The target is a cupin type-2 domain-containing protein from Sphingobacteriaceae, and the sequence used here may be a single domain of it. The site under study combines strands, loops and a short stretch of helix. The binder is a miniprotein of 63 residues.

Target sequence: MNDKQEVIHGHVIAEILPESGEFPNNPNLPVLVYKGSLFLHPEDEPGKILEIFDRNGWRNGWEGGIQDVHHYHRNTHEVLGVFCGTVDLQLGGPEGICVELGRGDAVVIPAGVAHKNINSSSDFLCAGAYPDGRDYDMNYGKEGDQDTIVAEISGVPIPVNDPLFGNAGPLPEHWR

Starting binder sequence: GRIIIIDDPTEKEYKIIKKLNDLQEKIRTEAAKTKEYKKAKKKTFKEAKKDKKLRPLLDMFDD

Backbone model:
Amino acid sequence: MNDKQEVIHGHVIAEILPESGEFPNNPNLPVLVYKGSLFLHPEDEPGKILEIFDRNGWRNGWEGGIQDVHHYHRNTHEVLGVFCGTVDLQLGGPEGICVELGRGDAVVIPAGVAHKNINSSSDFLCAGAYPDGRDYDMNYGKEGDQDTIVAEISGVPIPVNDPLFGNAGPLPEHWR
Amino acid sequence: GRIIIIDDPTEKEYKIIKKLNDLQEKIRTEAAKTKEYKKAKKKTFKEAKKDKKLRPLLDMFDD
Repeated sequence: MNDKQEVIHGHVIAEILPESGEFPNNPNLPVLVYKGSLFLHPEDEPGKILEIFDRNGWRNGWEGGIQDVHHYHRNTHEVLGVFCGTVDLQLGGPEGICVELGRGDAVVIPAGVAHKNINSSSDFLCAGAYPDGRDYDMNYGKEGDQDTIVAEISGVPIPVNDPLFGNAGPLPEHWR
Repeated sequence: GRIIIIDDPTEKEYKIIKKLNDLQEKIRTEAAKTKEYKKAKKKTFKEAKKDKKLRPLLDMFDD
């Protein structure tokens, strides 16, 4: 099922991705896609992105790519901010949605939501972080007891702050 | 160092922001020396100057 994407802050996309095949996704918390919300001086990336995430409580930061297999985290939410190149990111599994992200775009991925790099430029790089610096697990589908997995996903705390906007922005508007 | 966070861009504004971000990504490459880059920069700056929300982004091009 692909309901029409909802546009909230001009180019912010909020989309609920329900369970699909082997992927639990998140029936309660939408993916939040921030198109064009970051404008970066070239000499400050990715450090400046990670600094913004950190001041908003999204820590344990890293820089790198996105895996080219469907995967999800049971125990944490995740933010990604693109600072170089482009990626076509599939969200919610093989029947999910695809979004193009480039330099200056970000995405907040709720616990449980599968994501996959289906195509990227050779120079693609993003910065990533997790609420409260939570460590993350790695899941590829076909894991154990689905009821246990869903319960763990539902138990991940909702962060108080949007990773870009702090106490305002799409996250506090859409994640309750 | 500086970063600007842009709240609620319109579709038209997003397209301009994307062009400005592409210009920033290329500013220290050989592409920035080409006529194509300089023409695109001049055109995009004209568009951005008309929008008060986008004008501060142009100051980020000062090295």

All structures and binding effects described here come from computation, not experiment. Each design makes substitutions in the incumbent, the best binder so far, and is compared with it. Residues belong to the binder unless assigned to the target.

## Design 1: positions 8 and 24

The substitutions p.Asp8Asn, in a loop, and p.Gln24Met, in the first helix, enter a starting binder that cannot be placed reliably, so the old contacts are unknown. Under this variant, interaction with the target is predicted to be strongly favoured, and it becomes the incumbent. Met24 rests against target Phe39, His41 and Pro42, while Asn8 only grazes target Gly10, His11 and Val12. A flexible, nonpolar methionine plausibly suits those rings, although the loss of charge at position 8 may also contribute.

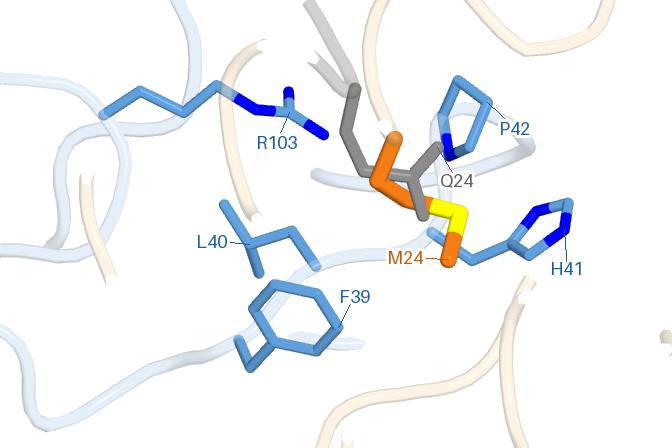
The p.Gln24Met substitution beside target Phe39, His41 and Pro42, with the old side chain gray, the new one orange and target residues blue. Throughout, dashed lines are the polar contacts of just the one model drawn; only those that persist from model to model count as bonds in the text.

## Design 2: positions 4 and 20

Here p.Ile4Met alters a strand residue whose backbone hydrogen-bonds to that of target Phe39, and p.Leu20Phe alters a helix residue lying against the same phenylalanine. The pair probably impairs binding severely. No dependable binding geometry emerges. Methionine may support the strand less well than β-branched isoleucine, or the added ring may crowd the interface.

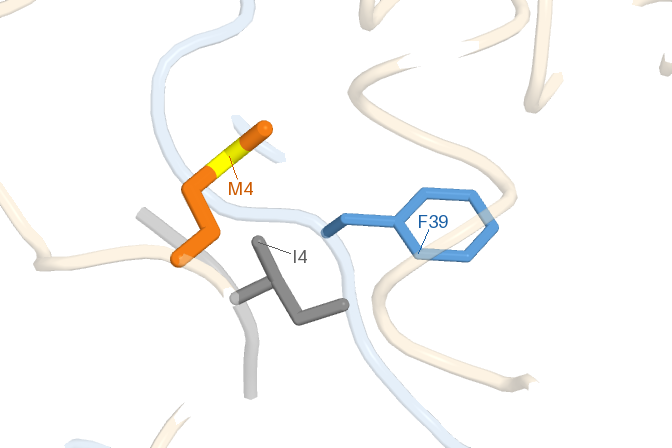
The p.Ile4Met substitution near target Phe39, overlaid on the incumbent's pose.

## Design 3: positions 10 and 11

The substitutions p.Thr10Asn and p.Glu11Gln replace a loop residue brushing target Gly10 and a helix residue touching target His9. The modelled grip neither tightens nor loosens, and the incumbent stays. Neither new residue keeps a stable contact, while Ile4, Ile5 and Ile6 gain contacts near the target's N-terminus. Positions 10 and 11 therefore appear peripheral.

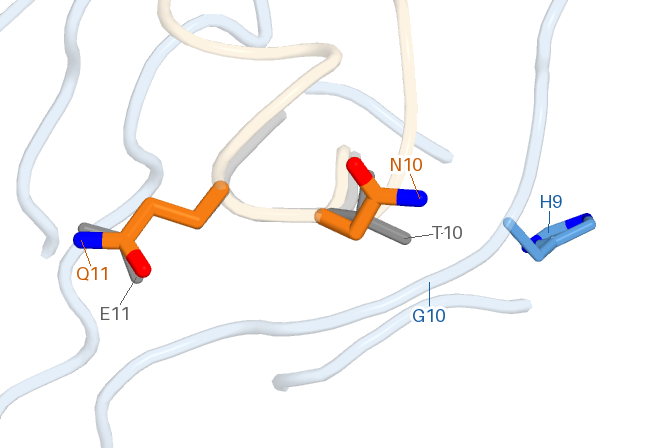
The p.Thr10Asn and p.Glu11Gln substitutions with target His9 and Gly10.

## Design 4: positions 2 and 57

In the incumbent, Arg2 forms a backbone hydrogen bond with target His41, and Leu57, in the third helix, meets target Phe39. When p.Arg2Thr and p.Leu57Asn are introduced, predicted binding declines sharply. The binder's placement becomes uncertain. Threonine could retain a backbone bond, so the likelier costs are the lost positive charge or a polar amide beside an aromatic ring.

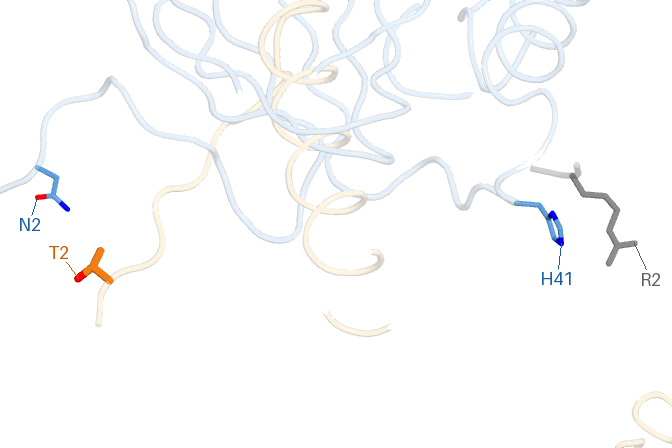
The p.Arg2Thr substitution with target Asn2 and His41, overlaid on the incumbent's pose.

## Design 5: positions 9 and 24

With p.Pro9Tyr and p.Met24Phe, aromatic rings replace a proline skimming target Gly10, His11 and Lys35 to Ser37, and the methionine on target Phe39, His41 and Pro42. Per the model, binding moves far downward. No clear docking arrangement remains. The loop may need proline's rigidity, or position 24 may accommodate a stiff ring poorly.

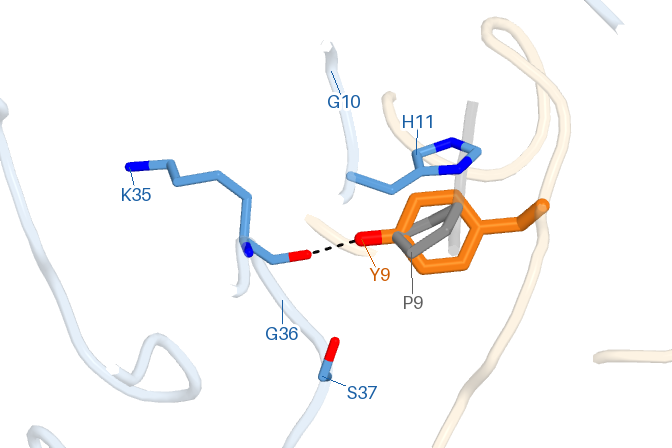
The p.Pro9Tyr substitution with target Gly10, His11, Lys35, Gly36 and Ser37.

## Design 6: positions 5 and 24

The substitution p.Ile5Phe enlarges a strand residue touching target Ile52, Leu164 and Phe165, while p.Met24Pro removes the methionine beside target Phe39, His41 and Pro42. Under this variant, interaction is expected to be heavily disfavoured. The complex cannot be modelled with confidence. Proline lacks the amide hydrogen a helix needs and may distort it, though excess bulk at position 5 is also possible.

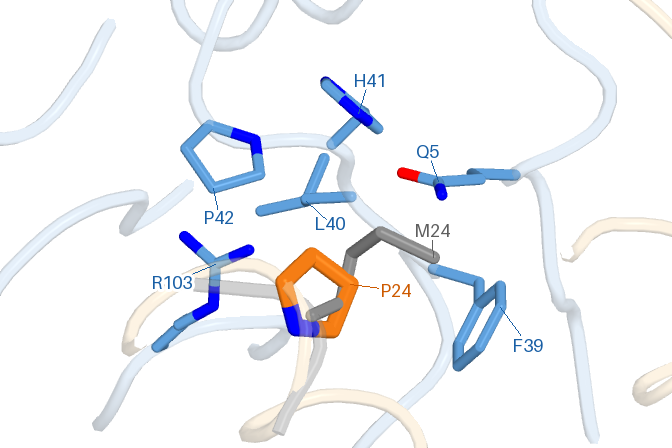
The p.Met24Pro substitution with target Phe39, Leu40, His41 and Pro42.

## Design 7: positions 11 and 14

Both p.Glu11Trp and p.Tyr14Glu fall in the first helix. Glu11 touches target His9, whereas Tyr14 hydrogen-bonds to target Lys35 and Asp105 and lies over target Lys35 and Gly36. Together they probably impair binding. Trp11 reaches target Gly10 and His11, but Glu14 makes only glancing contact with target His11 and Lys35. Losing the tyrosine's ring and hydrogen bonds seems the likelier cause.

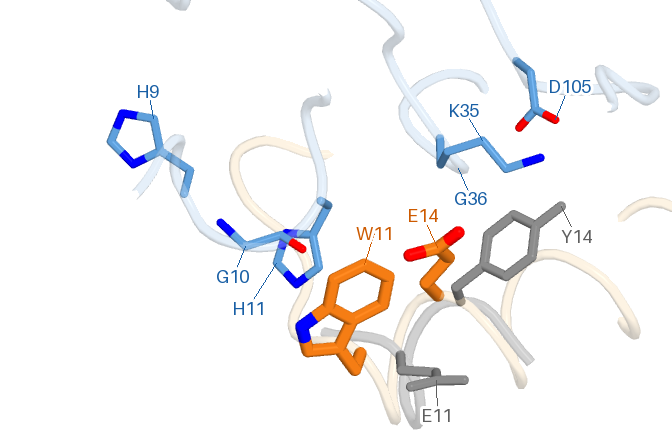
The p.Glu11Trp and p.Tyr14Glu substitutions with target His9 to His11, Lys35, Gly36 and Asp105.

## Design 8: positions 11 and 63

Next, p.Glu11Tyr changes the neighbour of target His9, and p.Asp63Thr changes the terminal residue, which grazes target His41. The computed grip is essentially unchanged, and the incumbent is retained. Both new residues touch the target only lightly. This tolerance of a ring at position 11 supports the inference that position 14 accounts for the decline in design 7.

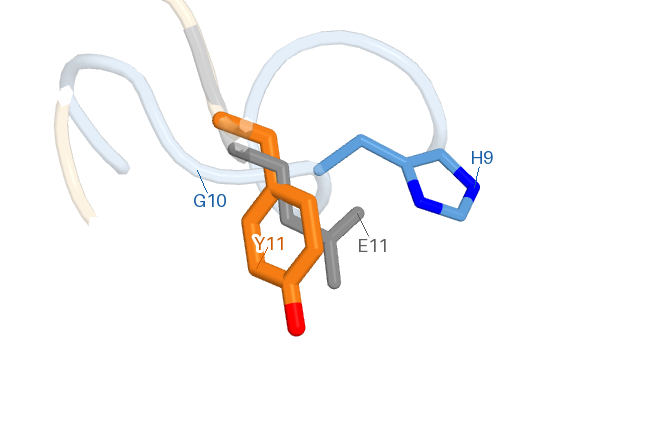
The p.Glu11Tyr substitution with target His9 and Gly10.

## Design 9: positions 7 and 25

Asp7, in a loop, contacts target Phe165, and Glu25, in the first helix, lies against target Arg103 but near the like charge of target Asp123. When p.Asp7Pro and p.Glu25Gln are introduced, predicted binding improves, giving a new incumbent. Gln25 keeps the arginine contact without the repulsion, and Pro7 just brushes target Phe165. Relief of charge conflict is a plausible explanation, as is a stiffer loop.

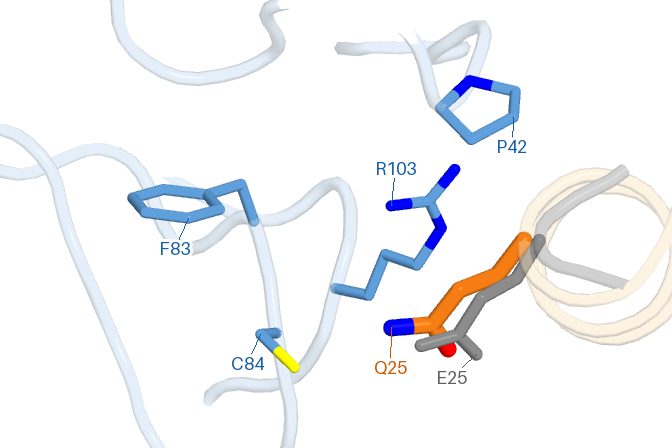
The p.Glu25Gln substitution with target Pro42, Phe83, Cys84 and Arg103.

## Design 10: positions 8 and 24

The substitution p.Asn8Leu replaces a residue now touching target His9, and p.Met24Phe again replaces the methionine on target Phe39, His41 and Pro42. Per the model, binding falls steeply. Leu8 turns to target Phe165 and Pro170, and Phe24 adds target Leu40, but Asn21 loses its hydrogen bonds to target Leu38, Leu40 and Arg103. The ring may displace the helix, consistent with design 5, although neither design tests it alone.

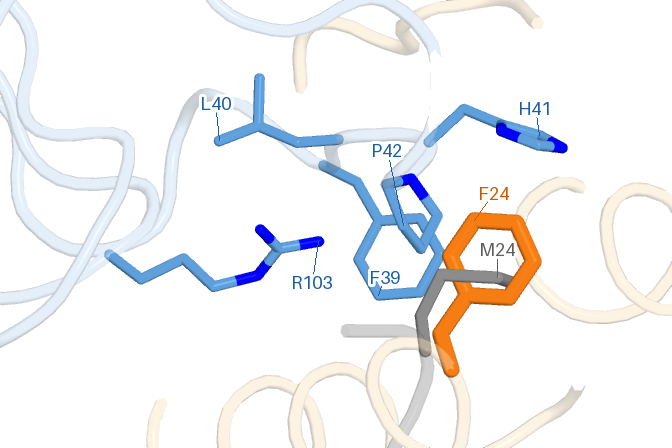
The p.Met24Phe substitution with target Phe39 to Pro42 and Arg103.

## Design 11: positions 14 and 21

Here p.Tyr14Trp enlarges the ring on target His11, Lys35 and Gly36. It is paired with p.Asn21Asp, at a helix residue that touches target Phe39 and hydrogen-bonds to target Arg103 and the backbone of target Leu38 and Leu40. Interaction is predicted to be disfavoured. Trp14 retains only target Lys35, Ile17 leaves target Gly36, and Asp21 trades its hydrogen bonds for a salt bridge with target Arg103. Aspartate's side chain cannot donate hydrogen bonds, and the ion pair may be poor compensation.

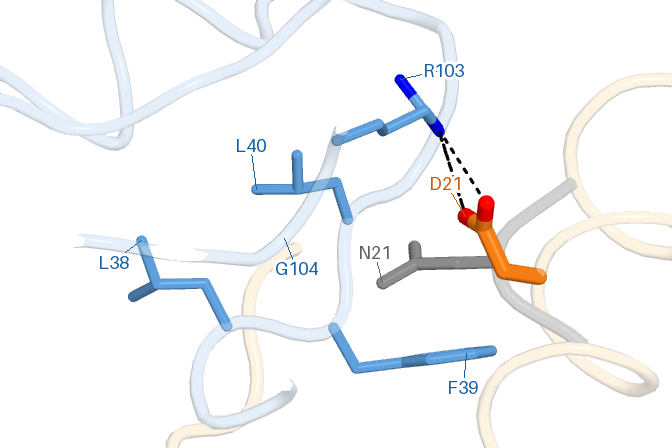
The p.Asn21Asp substitution with target Leu38, Phe39, Leu40 and Arg103.

## Design 12: positions 3 and 5

The strand substitutions p.Ile3Thr and p.Ile5Tyr alter residues contacting, respectively, target Leu40, Lys48, Ile49 and Ile52, and target Ile52, Leu164 and Phe165. They probably impair binding greatly. Both new residues reach target Leu38, and Thr3 hydrogen-bonds to target Asp44 but loses target Ile49. Asn21 gains contact with target Arg103, while Arg28 exchanges its salt bridge with target Glu43 for contact with target Pro42. Hydroxyl groups and extra bulk may suit this largely nonpolar surface poorly.

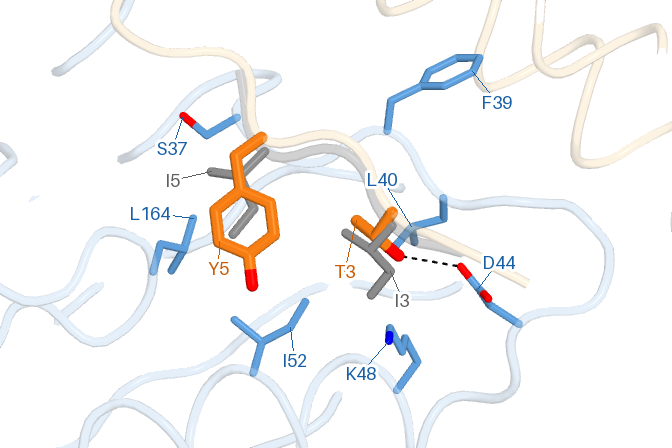
The p.Ile3Thr and p.Ile5Tyr substitutions with target Leu40, Asp44, Lys48, Ile52 and Leu164.

## Design 13: positions 9 and 25

The substitution p.Pro9Ile removes a proline now backbone-bonded to target His11, and p.Gln25Glu restores the acid beside target Arg103. The modelled grip loosens. Ile9 merely skims target His9 to His11, and Glu25 again lies near target Asp123. Ile6 and Ile17 lose packing contacts, and Asn21 loses its bond to target Leu40. Renewed repulsion would agree with design 9, but a more flexible loop could also be responsible.

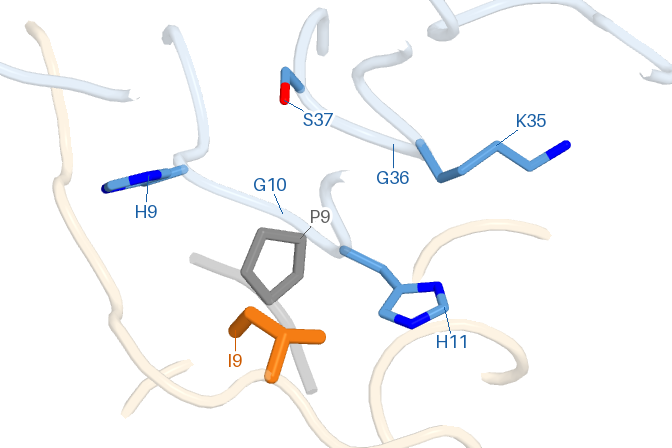
The p.Pro9Ile substitution with target His9 to His11 and Lys35 to Ser37.

## Design 14: positions 14 and 28

Tyr14 covers target His11, Lys35 and Gly36, and Arg28, just past the first helix, forms a salt bridge with target Glu43. When p.Tyr14Gln and p.Arg28Tyr are introduced, predicted binding declines markedly. The binder has no reliable position. The pair removes both a flat packing surface and a complementary charge, and either loss could matter.

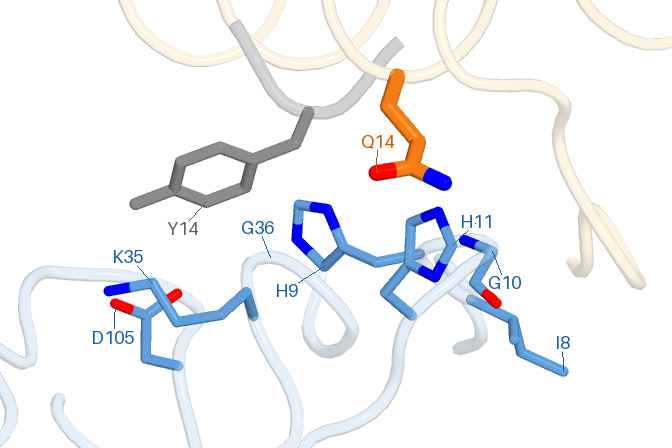
The p.Tyr14Gln substitution with target His11, Lys35, Gly36 and Asp105.

## Design 15: positions 20 and 57

With p.Leu20Val and p.Leu57Val, leucines that meet target Phe39 from separate helices are both shortened. Per the model, binding drops a long way. No convincing complex is obtained. Valine is still nonpolar, but has less reach and favours helices less, so hydrophobicity alone seems insufficient here.

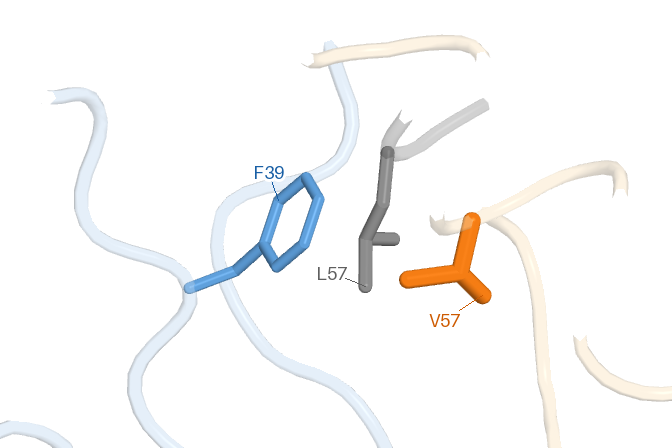
The p.Leu57Val substitution beside target Phe39.

## Design 16: positions 5 and 51

The substitution p.Ile5Val trims the strand residue on target Ile52, Leu164 and Phe165, while p.Asp51Asn neutralises a loop residue with no persistent target contact. Interaction is expected to be favoured, and this design becomes the incumbent. Val5 keeps target Leu164 and Phe165 but releases target Ile52, and Asn51 stays clear of the interface. The contacts do not explain the gain; an easier fit for the strand or the change in overall charge might.

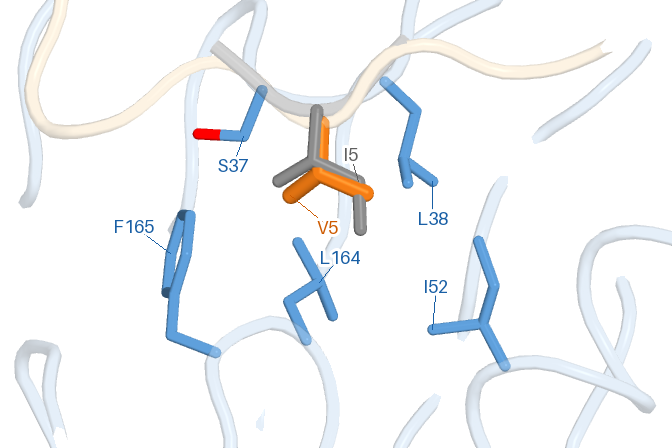
The p.Ile5Val substitution with target Ile52, Leu164 and Phe165.

## Design 17: positions 20 and 28

Here p.Leu20Lys replaces a leucine against target Phe39, and p.Arg28His replaces the salt-bridge partner of target Glu43. The pair probably impairs binding severely. The mode of binding is left unresolved. Lysine may bring charge into a nonpolar contact, while histidine, short and mostly neutral, is unlikely to sustain the bridge.

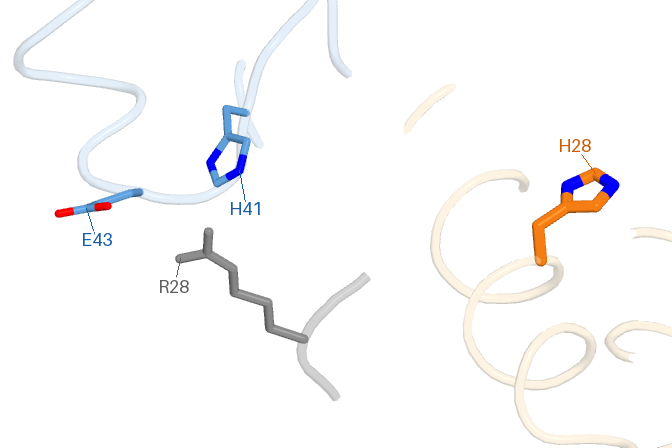
The p.Arg28His substitution with target His41 and Glu43, overlaid on the incumbent's pose.

## Design 18: positions 14 and 60

The substitution p.Tyr14Phe removes the hydroxyl from the ring on target Lys35 and Gly36, and p.Met60Asn alters a third-helix residue spanning target Phe39, Leu40 and His41. The predicted grip loosens greatly. Phe14 touches target His11 and Lys35, Asn60 keeps only target Phe39, and Arg2 and Ile6 lose backbone hydrogen bonds to target His41 and Ser37. Reduced nonpolar cover at position 60 may unsettle the strand pairing, though the missing hydroxyl cannot be excluded.

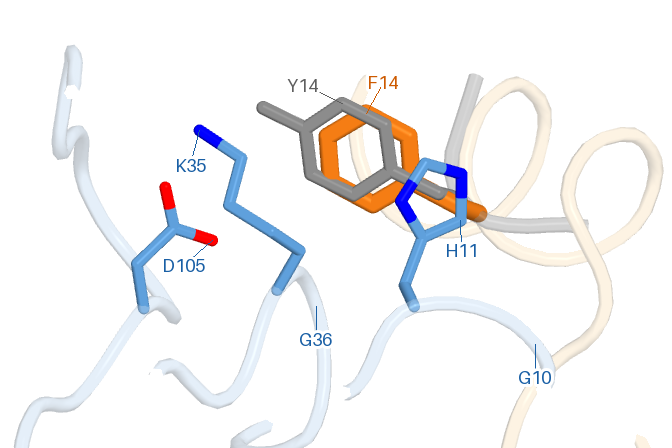
The p.Tyr14Phe substitution with target His11, Lys35, Gly36 and Asp105.

## The resulting binder and its interface

Design 16 is the best overall, carrying p.Ile5Val, p.Asp7Pro, p.Asp8Asn, p.Gln24Met, p.Glu25Gln and p.Asp51Asn. It is predicted to bind far better than the starting sequence, with a confidently modelled interface.

Final binder sequence: GRIIVIPNPTEKEYKIIKKLNDLMQKIRTEAAKTKEYKKAKKKTFKEAKKNKKLRPLLDMFDD

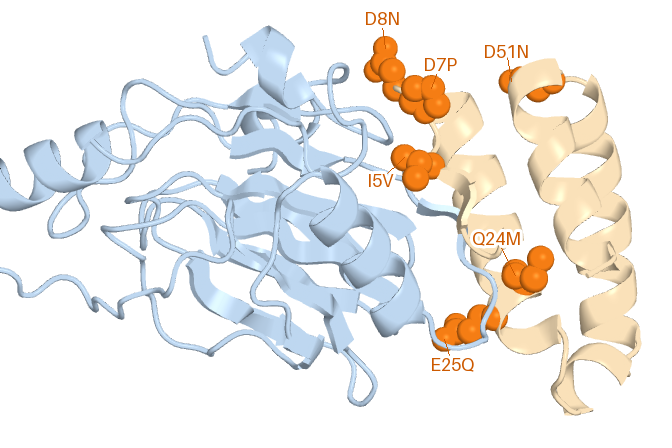
The final complex, with the target pale blue, the binder pale orange and side chains that differ from the start as orange spheres.

Because substitutions come in pairs, preferences at single positions remain inferences. The predictions favour a binder that pairs its backbone with target Ser37, Phe39 and His41, through Ile6, Ile4 and Arg2, and surrounds target Phe39 with the nonpolar Leu20, Met24, Leu57, Met60 and Phe61. Along the strand they favour branched aliphatic residues: isoleucine at position 3 against target Leu40, Ile49 and Ile52, and compact valine at position 5 against target Leu164 and Phe165.

Around this core, they favour an asparagine at position 21 to bond with the backbone of target Leu38 and Leu40, arginines at positions 2 and 28 for target Glu43, and neutral glutamine at position 25. Tyr14 and Pro9 are best kept beside target Gly36, whereas positions 10, 11 and 63 appear tolerant. The changes to avoid, on these predictions, are rings at positions 5, 20 and 24, proline within the first helix, acids at positions 14, 21 and 25, and shorter or polar replacements for the leucines and methionines around target Phe39.